# Side-chain substitutions in a nanobody directed at a TonB C-terminal domain

The surface covered by the nanobody has three parts: a helix near the target's N-terminus, a short helical segment later in the chain, and an exposed β-strand. The target is a TonB C-terminal domain-containing protein from Thermosulfurimonas. All structures and effects on binding described here are computed, and none has been measured.

Target sequence: MILARIEKKRYYPRLARMRNYEGRVGLLLEISAEGKLLSVKIVKGSGHRILDRAALKITRMAAPFPPPPPELGPPPLKLKIFLRFHLKNGTVP

Starting nanobody sequence: QVQLQESGGGLVQAGSSLRLACAATGSTSNIYSMGWYRQAPGKQRGMVAIITRRGKEYYADSVKGRFTISRDNAKNTVYLQMNSLKPEDTATYYCHALYLYRGGGYISLESYWGQGTQVTVSS

A model of the two together, with the target as the first chain:
Amino acid sequence: MILARIEKKRYYPRLARMRNYEGRVGLLLEISAEGKLLSVKIVKGSGHRILDRAALKITRMAAPFPPPPPELGPPPLKLKIFLRFHLKNGTVP
Amino acid sequence: QVQLQESGGGLVQAGSSLRLACAATGSTSNIYSMGWYRQAPGKQRGMVAIITRRGKEYYADSVKGRFTISRDNAKNTVYLQMNSLKPEDTATYYCHALYLYRGGGYISLESYWGQGTQVTVSS
């Protein structure tokens, strides 16, 4: 699954963790029928440039993805997701 | 909004079984998949098992043959049967629901997470 691949590559930037920066980064991905990441861009920033850049890096490191199920739509698949950065209760965003 | 409630965790000895449950409440009509992720201290959170709306099941290699995911559609509840538990299965297990929305020439995926339930397997 696309999101499982992203979760596997997730990290929290050390400087952001030290400064307690949190937020959600909205991303728009374009994915080929074969699972290649054709493009990724921020469509909603978190308010922190370091988190926004981390979200892009995480997504690029997770590519290529497994071929998307055809039920999601015709290729290239346009997919909006959010990556959340949160520091409470020991949970790693 | 969506709430996920996990149950069934605990402390067991190696070789034992546990069954986790996760019930989704609130708006459930857009659920695309539900499943389980786990995170041990010092490790990143990783997929354990996922079941899609259409019934397709995905498992991490480390749990194939030992864990089984299932779904009660009437209750919007997923279960994780964990057999032949090993110390390396020790982790916080998080229920995950993936919602799919369509519009604007693209699809949107939203993740919802439970609070986590601890599973500890002693040797």

Residues are numbered sequentially along each chain, without an antibody numbering scheme. In the starting model, CDR3 pairs with the target's strand through backbone hydrogen bonds to Lys78 and Lys80. Framework residues meet the target's N-terminal helix at Ala4 and Glu7, while all three CDRs reach the helical segment bearing Glu71 and Leu72. Every substitution is made in the nanobody, and each design is compared with its parent, the best design up to that point.

## 1. Leu100Pro and Leu109Ser

With Leu100Pro and Leu109Ser in CDR3, predicted binding is greatly reduced, and no reliable pose emerges. In the parent, Leu100 only grazes the target's Leu72, but Leu109 lies against its Leu3, Leu79 and Ile81 and pairs with the Lys80 backbone. Serine may forfeit this hydrophobic packing and proline may distort the loop; their effects cannot be separated.

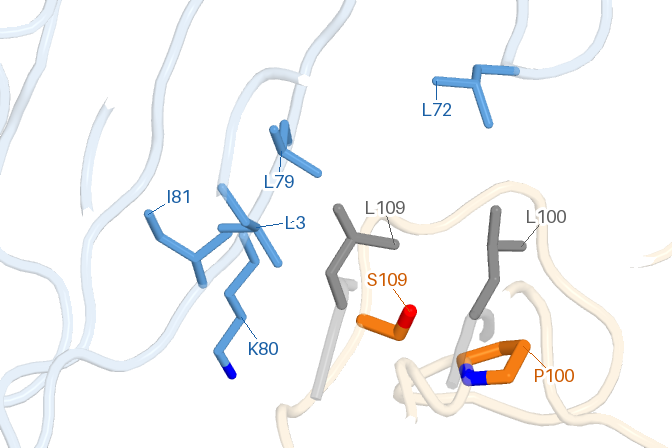
Leu100Pro and Leu109Ser overlaid on the parent's pose near the target's Leu3, Leu72 and Leu79, with old side chains gray, new ones orange and target residues blue. Dashes in these pictures mark polar contacts in a single prediction; only those that persist from model to model count as bonds in the text.

## 2. Leu100Lys

The CDR3 substitution Leu100Lys is expected to reduce affinity. Lysine engages the target more than leucine does, resting on Leu72 and hydrogen bonding to the Glu71 backbone. However, the nanobody's Arg102 loses its bond to that backbone, Arg54 its salt bridge to Glu71, and Arg45 its packing on Glu7. The added cation may compete with existing partners of Glu71.

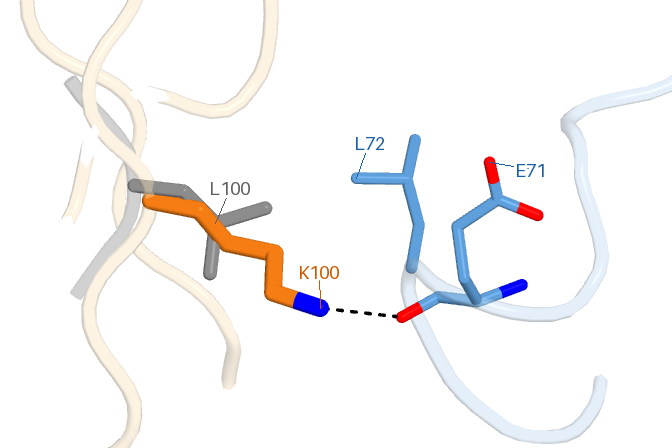
Leu100Lys with the target's Glu71 and Leu72.

## 3. Ile107Thr and Ser108Thr

Combining Ile107Thr and Ser108Thr in CDR3 improves predicted binding, and this design becomes the parent. Ile107 packs against the target's Leu72, Leu77 and Leu79. Thr107 retains the Leu79 contact and the backbone pairing with Lys78 and Lys80, and adds a hydrogen bond to the Leu72 backbone. Thr108 rests on Lys80, which serine hardly reaches.

Threonine suits β-strands and offers both a methyl and a hydroxyl group, so either substitution could contribute. The gain comes although the nanobody's Arg54 loses its bridge to Glu71 and Leu109 its contact with Ile81.

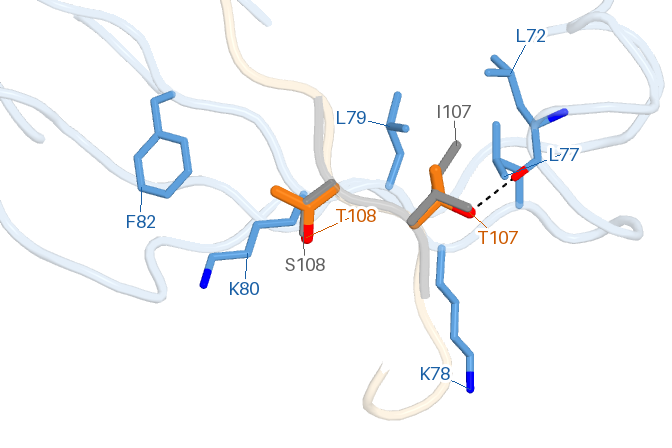
Ile107Thr and Ser108Thr with the target's Leu72, Leu77, Lys78, Leu79 and Lys80.

## 4. Leu98Lys and Gly105Tyr

The design carrying Leu98Lys and Gly105Tyr, both in CDR3, ranks far lower and has no dependable pose. Lysine puts a charge where leucine covers the target's hydrophobic Leu3. Gly105 scarcely contacts the target's Lys78, but may allow a loop conformation that tyrosine disfavors. Either could be responsible.

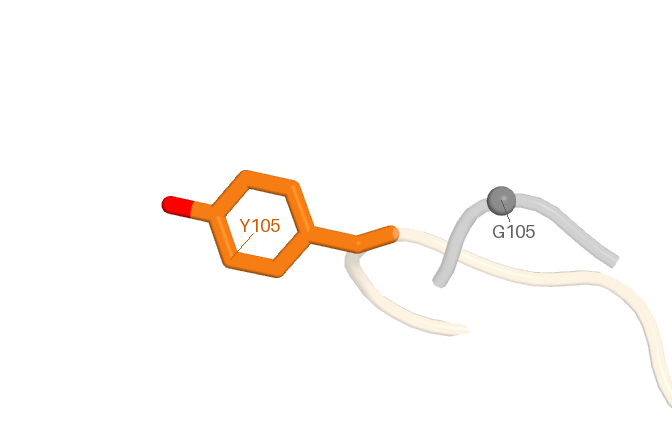
Gly105Tyr overlaid on the parent's pose, with no target residue near enough to draw.

## 5. Ile50Trp and Thr108Trp

Predicted affinity is much lower with Ile50Trp in CDR2 and Thr108Trp in CDR3, and the nanobody cannot be placed with confidence. The parent's Ile50 and Thr108 contact the target's Met1 and Lys80, respectively. One or both sites may lack room for an indole ring.

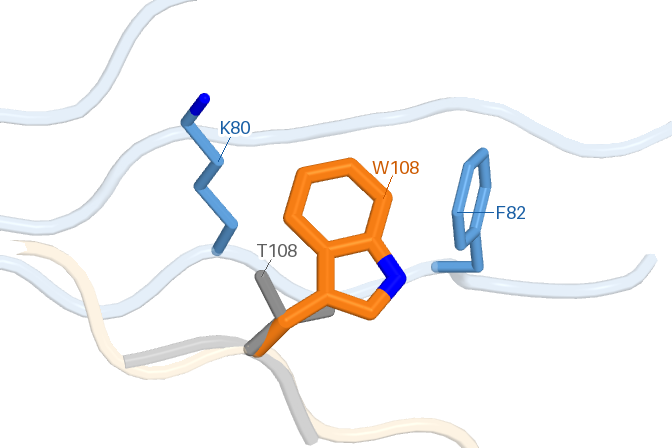
Thr108Trp with the target's Lys80 and Phe82.

## 6. Tyr32Arg

Tyr32Arg in CDR1 gives a design expected to be a weaker binder. Tyrosine hydrogen bonds to the target's Glu71 and packs over both Glu71 and Leu72, whereas arginine offers only a salt bridge to Glu71. Contacts from the nanobody's Leu100 and Glu110 appear, but framework contacts with the target's Ala4, Glu7 and Arg10 disappear. Charge pairing seems an inadequate replacement for the ring.

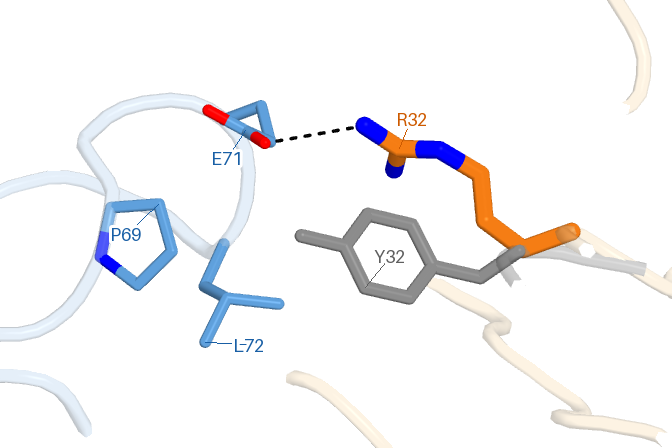
Tyr32Arg with the target's Pro69, Glu71 and Leu72.

## 7. Tyr106Trp

Tyr106Trp in CDR3 leaves predicted binding essentially unchanged, so tyrosine stays. Both rings lie on the target's Leu28 and Lys78, and tryptophan trades a contact with Lys80 for one with Leu79. This strand surface apparently accepts either aromatic residue.

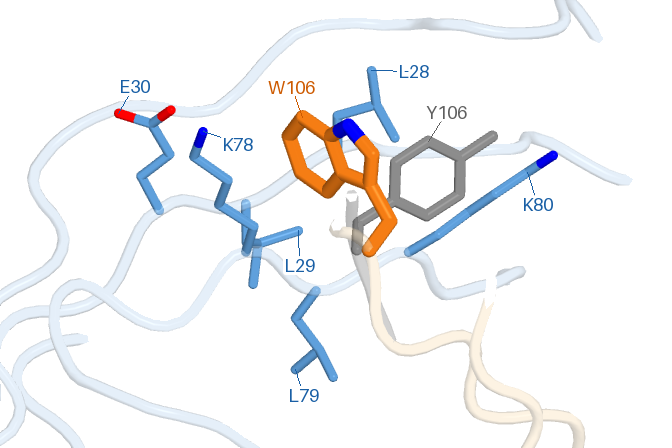
Tyr106Trp with the target's Leu28, Lys78, Leu79 and Lys80.

## 8. Arg54Ile and Tyr58Trp

Together, the CDR2 substitutions Arg54Ile and Tyr58Trp reduce predicted binding. Isoleucine loses arginine's marginal contact with the target's Glu71, while tryptophan sits on Met1 as tyrosine does. Such small contact changes do not explain the result, although a hydrophobic residue near the acidic Glu71 may be unfavorable.

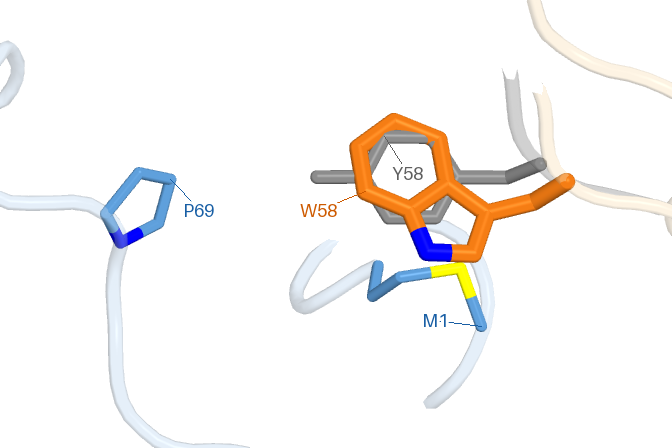
Tyr58Trp with the target's Met1 and Pro69.

## 9. Tyr58Ile and Leu98Phe

With Tyr58Ile in CDR2 and Leu98Phe in CDR3, the design ranks about level with the parent and is not retained. The new residues keep the respective contacts with the target's Met1 and Leu3. The nanobody's Tyr37 and His96 gain packing on Leu3, and Leu109 on Leu72, but Tyr32 loses its hydrogen bond to Glu71 and Arg45 its packing on Glu7. These shifts may cancel.

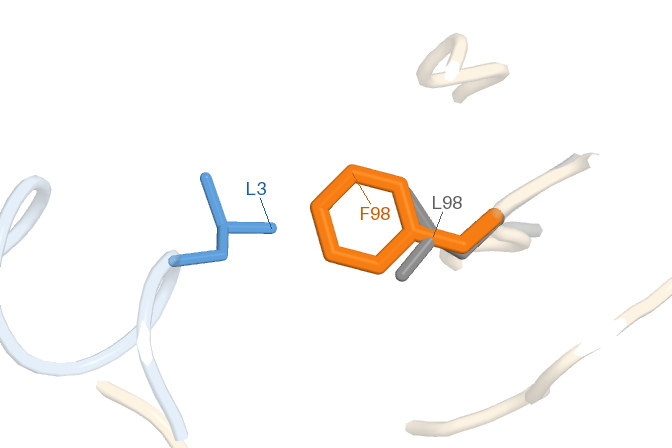
Leu98Phe with the target's Leu3.

## 10. Tyr99Lys

Tyr99Lys in CDR3 is expected to enhance affinity, and it is carried forward. Neither side chain makes a persistent contact with the target, so the interface offers no explanation. An indirect effect on loop conformation or overall charge is possible.

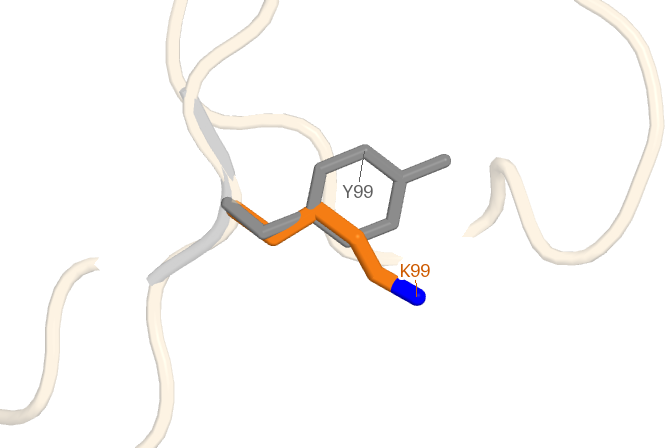
Tyr99Lys, with no target residue near enough to draw.

## 11. Arg54Gln and Tyr58Arg

Predicted affinity is about the same with Arg54Gln and Tyr58Arg in CDR2, and the parent is kept. Glutamine, like arginine, just brushes the target's Glu71, and Arg58 has less contact with Met1 than tyrosine has. This tolerance suggests that both positions are peripheral.

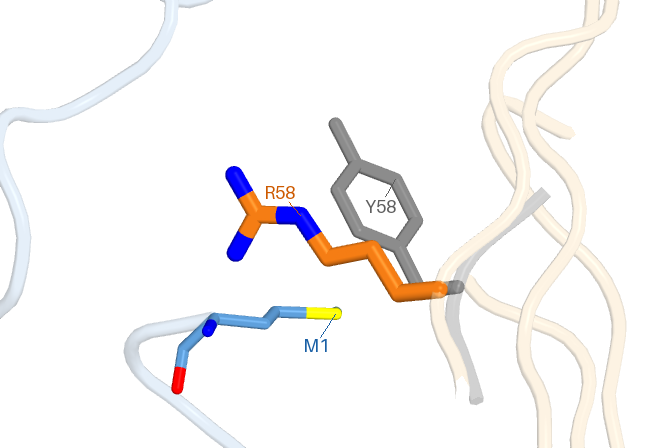
Tyr58Arg with the target's Met1.

## 12. Thr107Asp

On its own, Thr107Asp in CDR3 sharply reduces predicted binding and leaves no credible pose. Threonine packs on the target's Leu79 and hydrogen bonds to the Leu72 backbone. Aspartate lacks both the methyl group and the hydroxyl donor, and probably places a poorly solvated charge among the target's leucines.

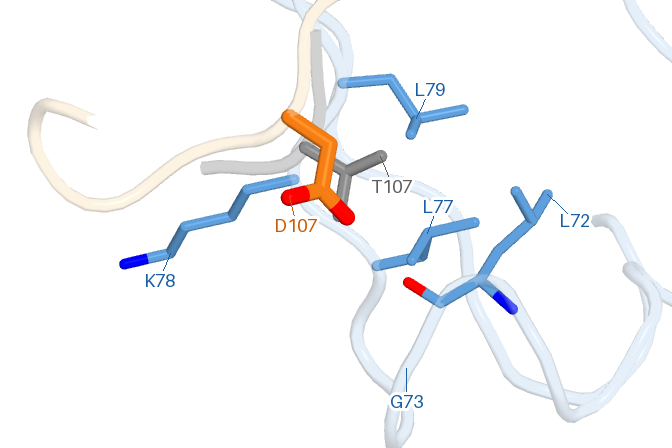
Thr107Asp with the target's Leu72, Gly73, Leu77 and Leu79.

## 13. Thr107Met and Leu109Asn

Thr107Met with Leu109Asn is expected to make a much weaker binder, whose pose is uncertain. Both CDR3 positions pair with the target's strand and pack on its Leu79 in the parent. Methionine removes the hydroxyl at 107, while asparagine brings a polar amide to a hydrophobic surface. Either or both could account for the loss.

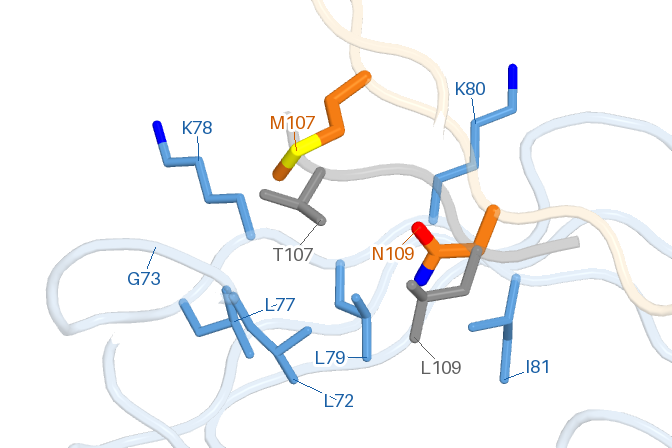
Thr107Met and Leu109Asn overlaid on the parent's pose near the target's Leu72, Leu79, Lys80 and Ile81.

## 14. Thr107Tyr and Glu110Trp

The CDR3 pair Thr107Tyr and Glu110Trp ranks far lower. Tyr107 preserves strand pairing and packs on the target's Leu72 and Leu77, but loses the Leu72 hydrogen bond and the Leu79 contact. Trp110 keeps glutamate's contact with the target's Phe82 without its salt bridge to Arg24. The nanobody's Leu109 regains Ile81, yet Tyr32 no longer packs on Glu71 and Leu72, and the Arg45 bridge to Glu7 breaks. The added bulk may disturb the wider interface.

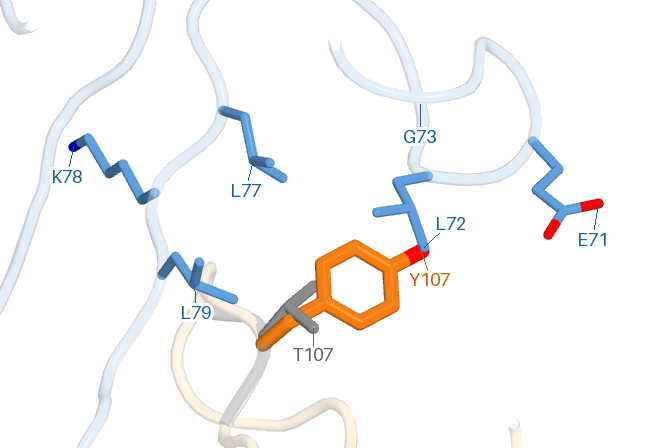
Thr107Tyr with the target's Glu71, Leu72, Leu77 and Leu79.

## 15. Ile50Val and Leu109Asp

Ile50Val in CDR2 and Leu109Asp in CDR3 give much lower predicted affinity, with no trustworthy pose. Valine merely shortens the side chain contacting the target's Met1, whereas aspartate introduces a charge against Leu79. Aspartate is the likelier cause on chemical grounds, although it is not tested alone.

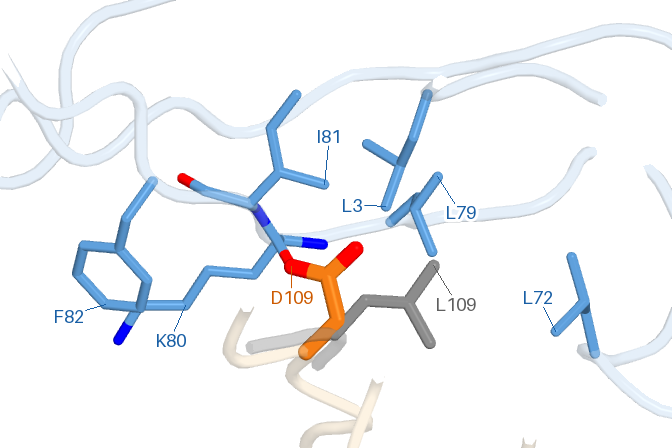
Leu109Asp overlaid on the parent's pose near the target's Leu3, Leu79 and Ile81.

## 16. Tyr32Leu and Leu109Met

Predicted binding is greatly reduced by Tyr32Leu in CDR1 together with Leu109Met in CDR3. Leu32 still packs on the target's Glu71 and Leu72 but cannot supply tyrosine's hydrogen bond. Met109 keeps the Leu79 contact and Lys80 pairing while also reaching Leu3 and Leu72, and the nanobody's Arg54 gains packing on Glu71. The contacts do not explain so large a loss, and more of them evidently need not mean a better design.

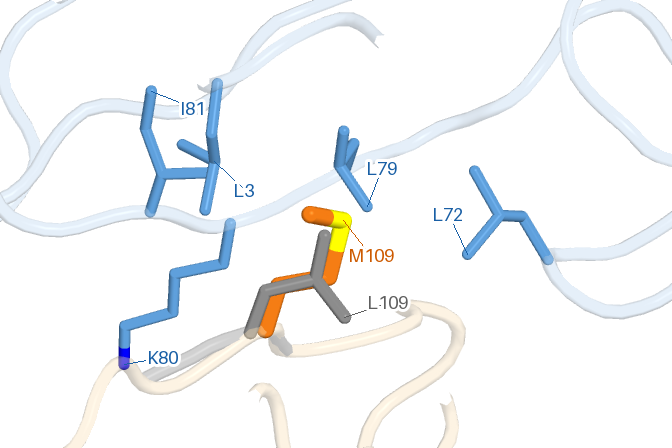
Leu109Met with the target's Leu3, Leu72, Leu79 and Ile81.

## 17. Leu98Ile and Ser111Asp

The design with Leu98Ile and Ser111Asp in CDR3 is expected to be a stronger binder and becomes the parent. Isoleucine preserves leucine's contact with the target's Leu3, and Asp111 now packs on Leu3, which serine only skims. The nanobody's framework Trp113 also gains contact with Glu7. A closer fit to the N-terminal helix is plausible, but neither substitution can be credited alone.

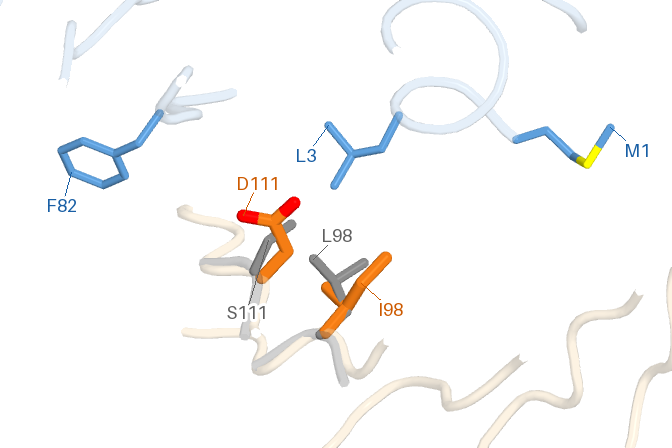
Leu98Ile and Ser111Asp with the target's Met1, Leu3 and Phe82.

## 18. Thr107Ala and Asp111Leu

Thr107Ala and Asp111Leu, both in CDR3, are expected to reduce affinity greatly. Alanine maintains strand pairing but loses the hydrogen bond to the target's Leu72 and the packing on Leu79, while Leu111 contacts Leu3 as aspartate does. The nanobody's Leu100 and Leu109 gain contacts with Leu72 and Ile81, respectively, and Glu110 loses Phe82. The changes point toward position 107, though it is not isolated here.

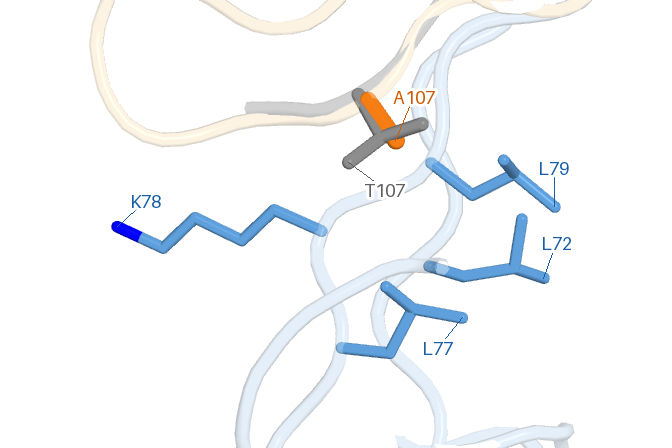
Thr107Ala with the target's Leu72, Leu77, Lys78 and Leu79.

## The resulting design and the requirements of the target

Design 17 is the best overall. It carries Leu98Ile, Tyr99Lys, Ile107Thr, Ser108Thr and Ser111Asp, ranks far higher than the starting nanobody, and has a confidently predicted interface.

Final nanobody sequence: QVQLQESGGGLVQAGSSLRLACAATGSTSNIYSMGWYRQAPGKQRGMVAIITRRGKEYYADSVKGRFTISRDNAKNTVYLQMNSLKPEDTATYYCHAIKLYRGGGYTTLEDYWGQGTQVTVSS

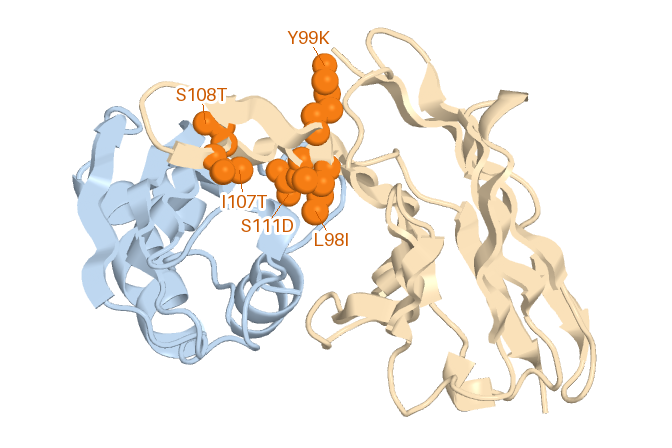
The final complex, with the target pale blue, the nanobody pale orange and side chains that differ from the start as orange spheres.

The predictions favor a CDR3 that pairs with the target's backbone at Lys78 and Lys80. Along it, they favor an aromatic residue at 106 over the target's Leu28, threonines at 107 and 108, and leucine at 109 against Leu79. Thr107 combines nonpolar packing with a hydrogen bond to the target's Leu72 backbone. Every design replacing Thr107 or Leu109 ranks far lower, although only Thr107Asp is tested alone.

Around this strand, the predictions favor Tyr32 against the target's Leu72 and a hydrophobic residue at 98, accompanied by Asp111, against its Leu3. The framework's Tyr37, Arg45, Met47 and Trp113, never varied, cover the target's Ala4 and Glu7. Lys99 is preferred without contacting the target, and positions 54 and 58 accept some variation.

The predictions disfavor aspartate at 107, arginine at 32 and lysine at 100. Less certainly, because the substitutions are paired, they argue against polar or charged residues at 109, a charge at 98, and bulky rings at 50, 105, 107, 108 or 110.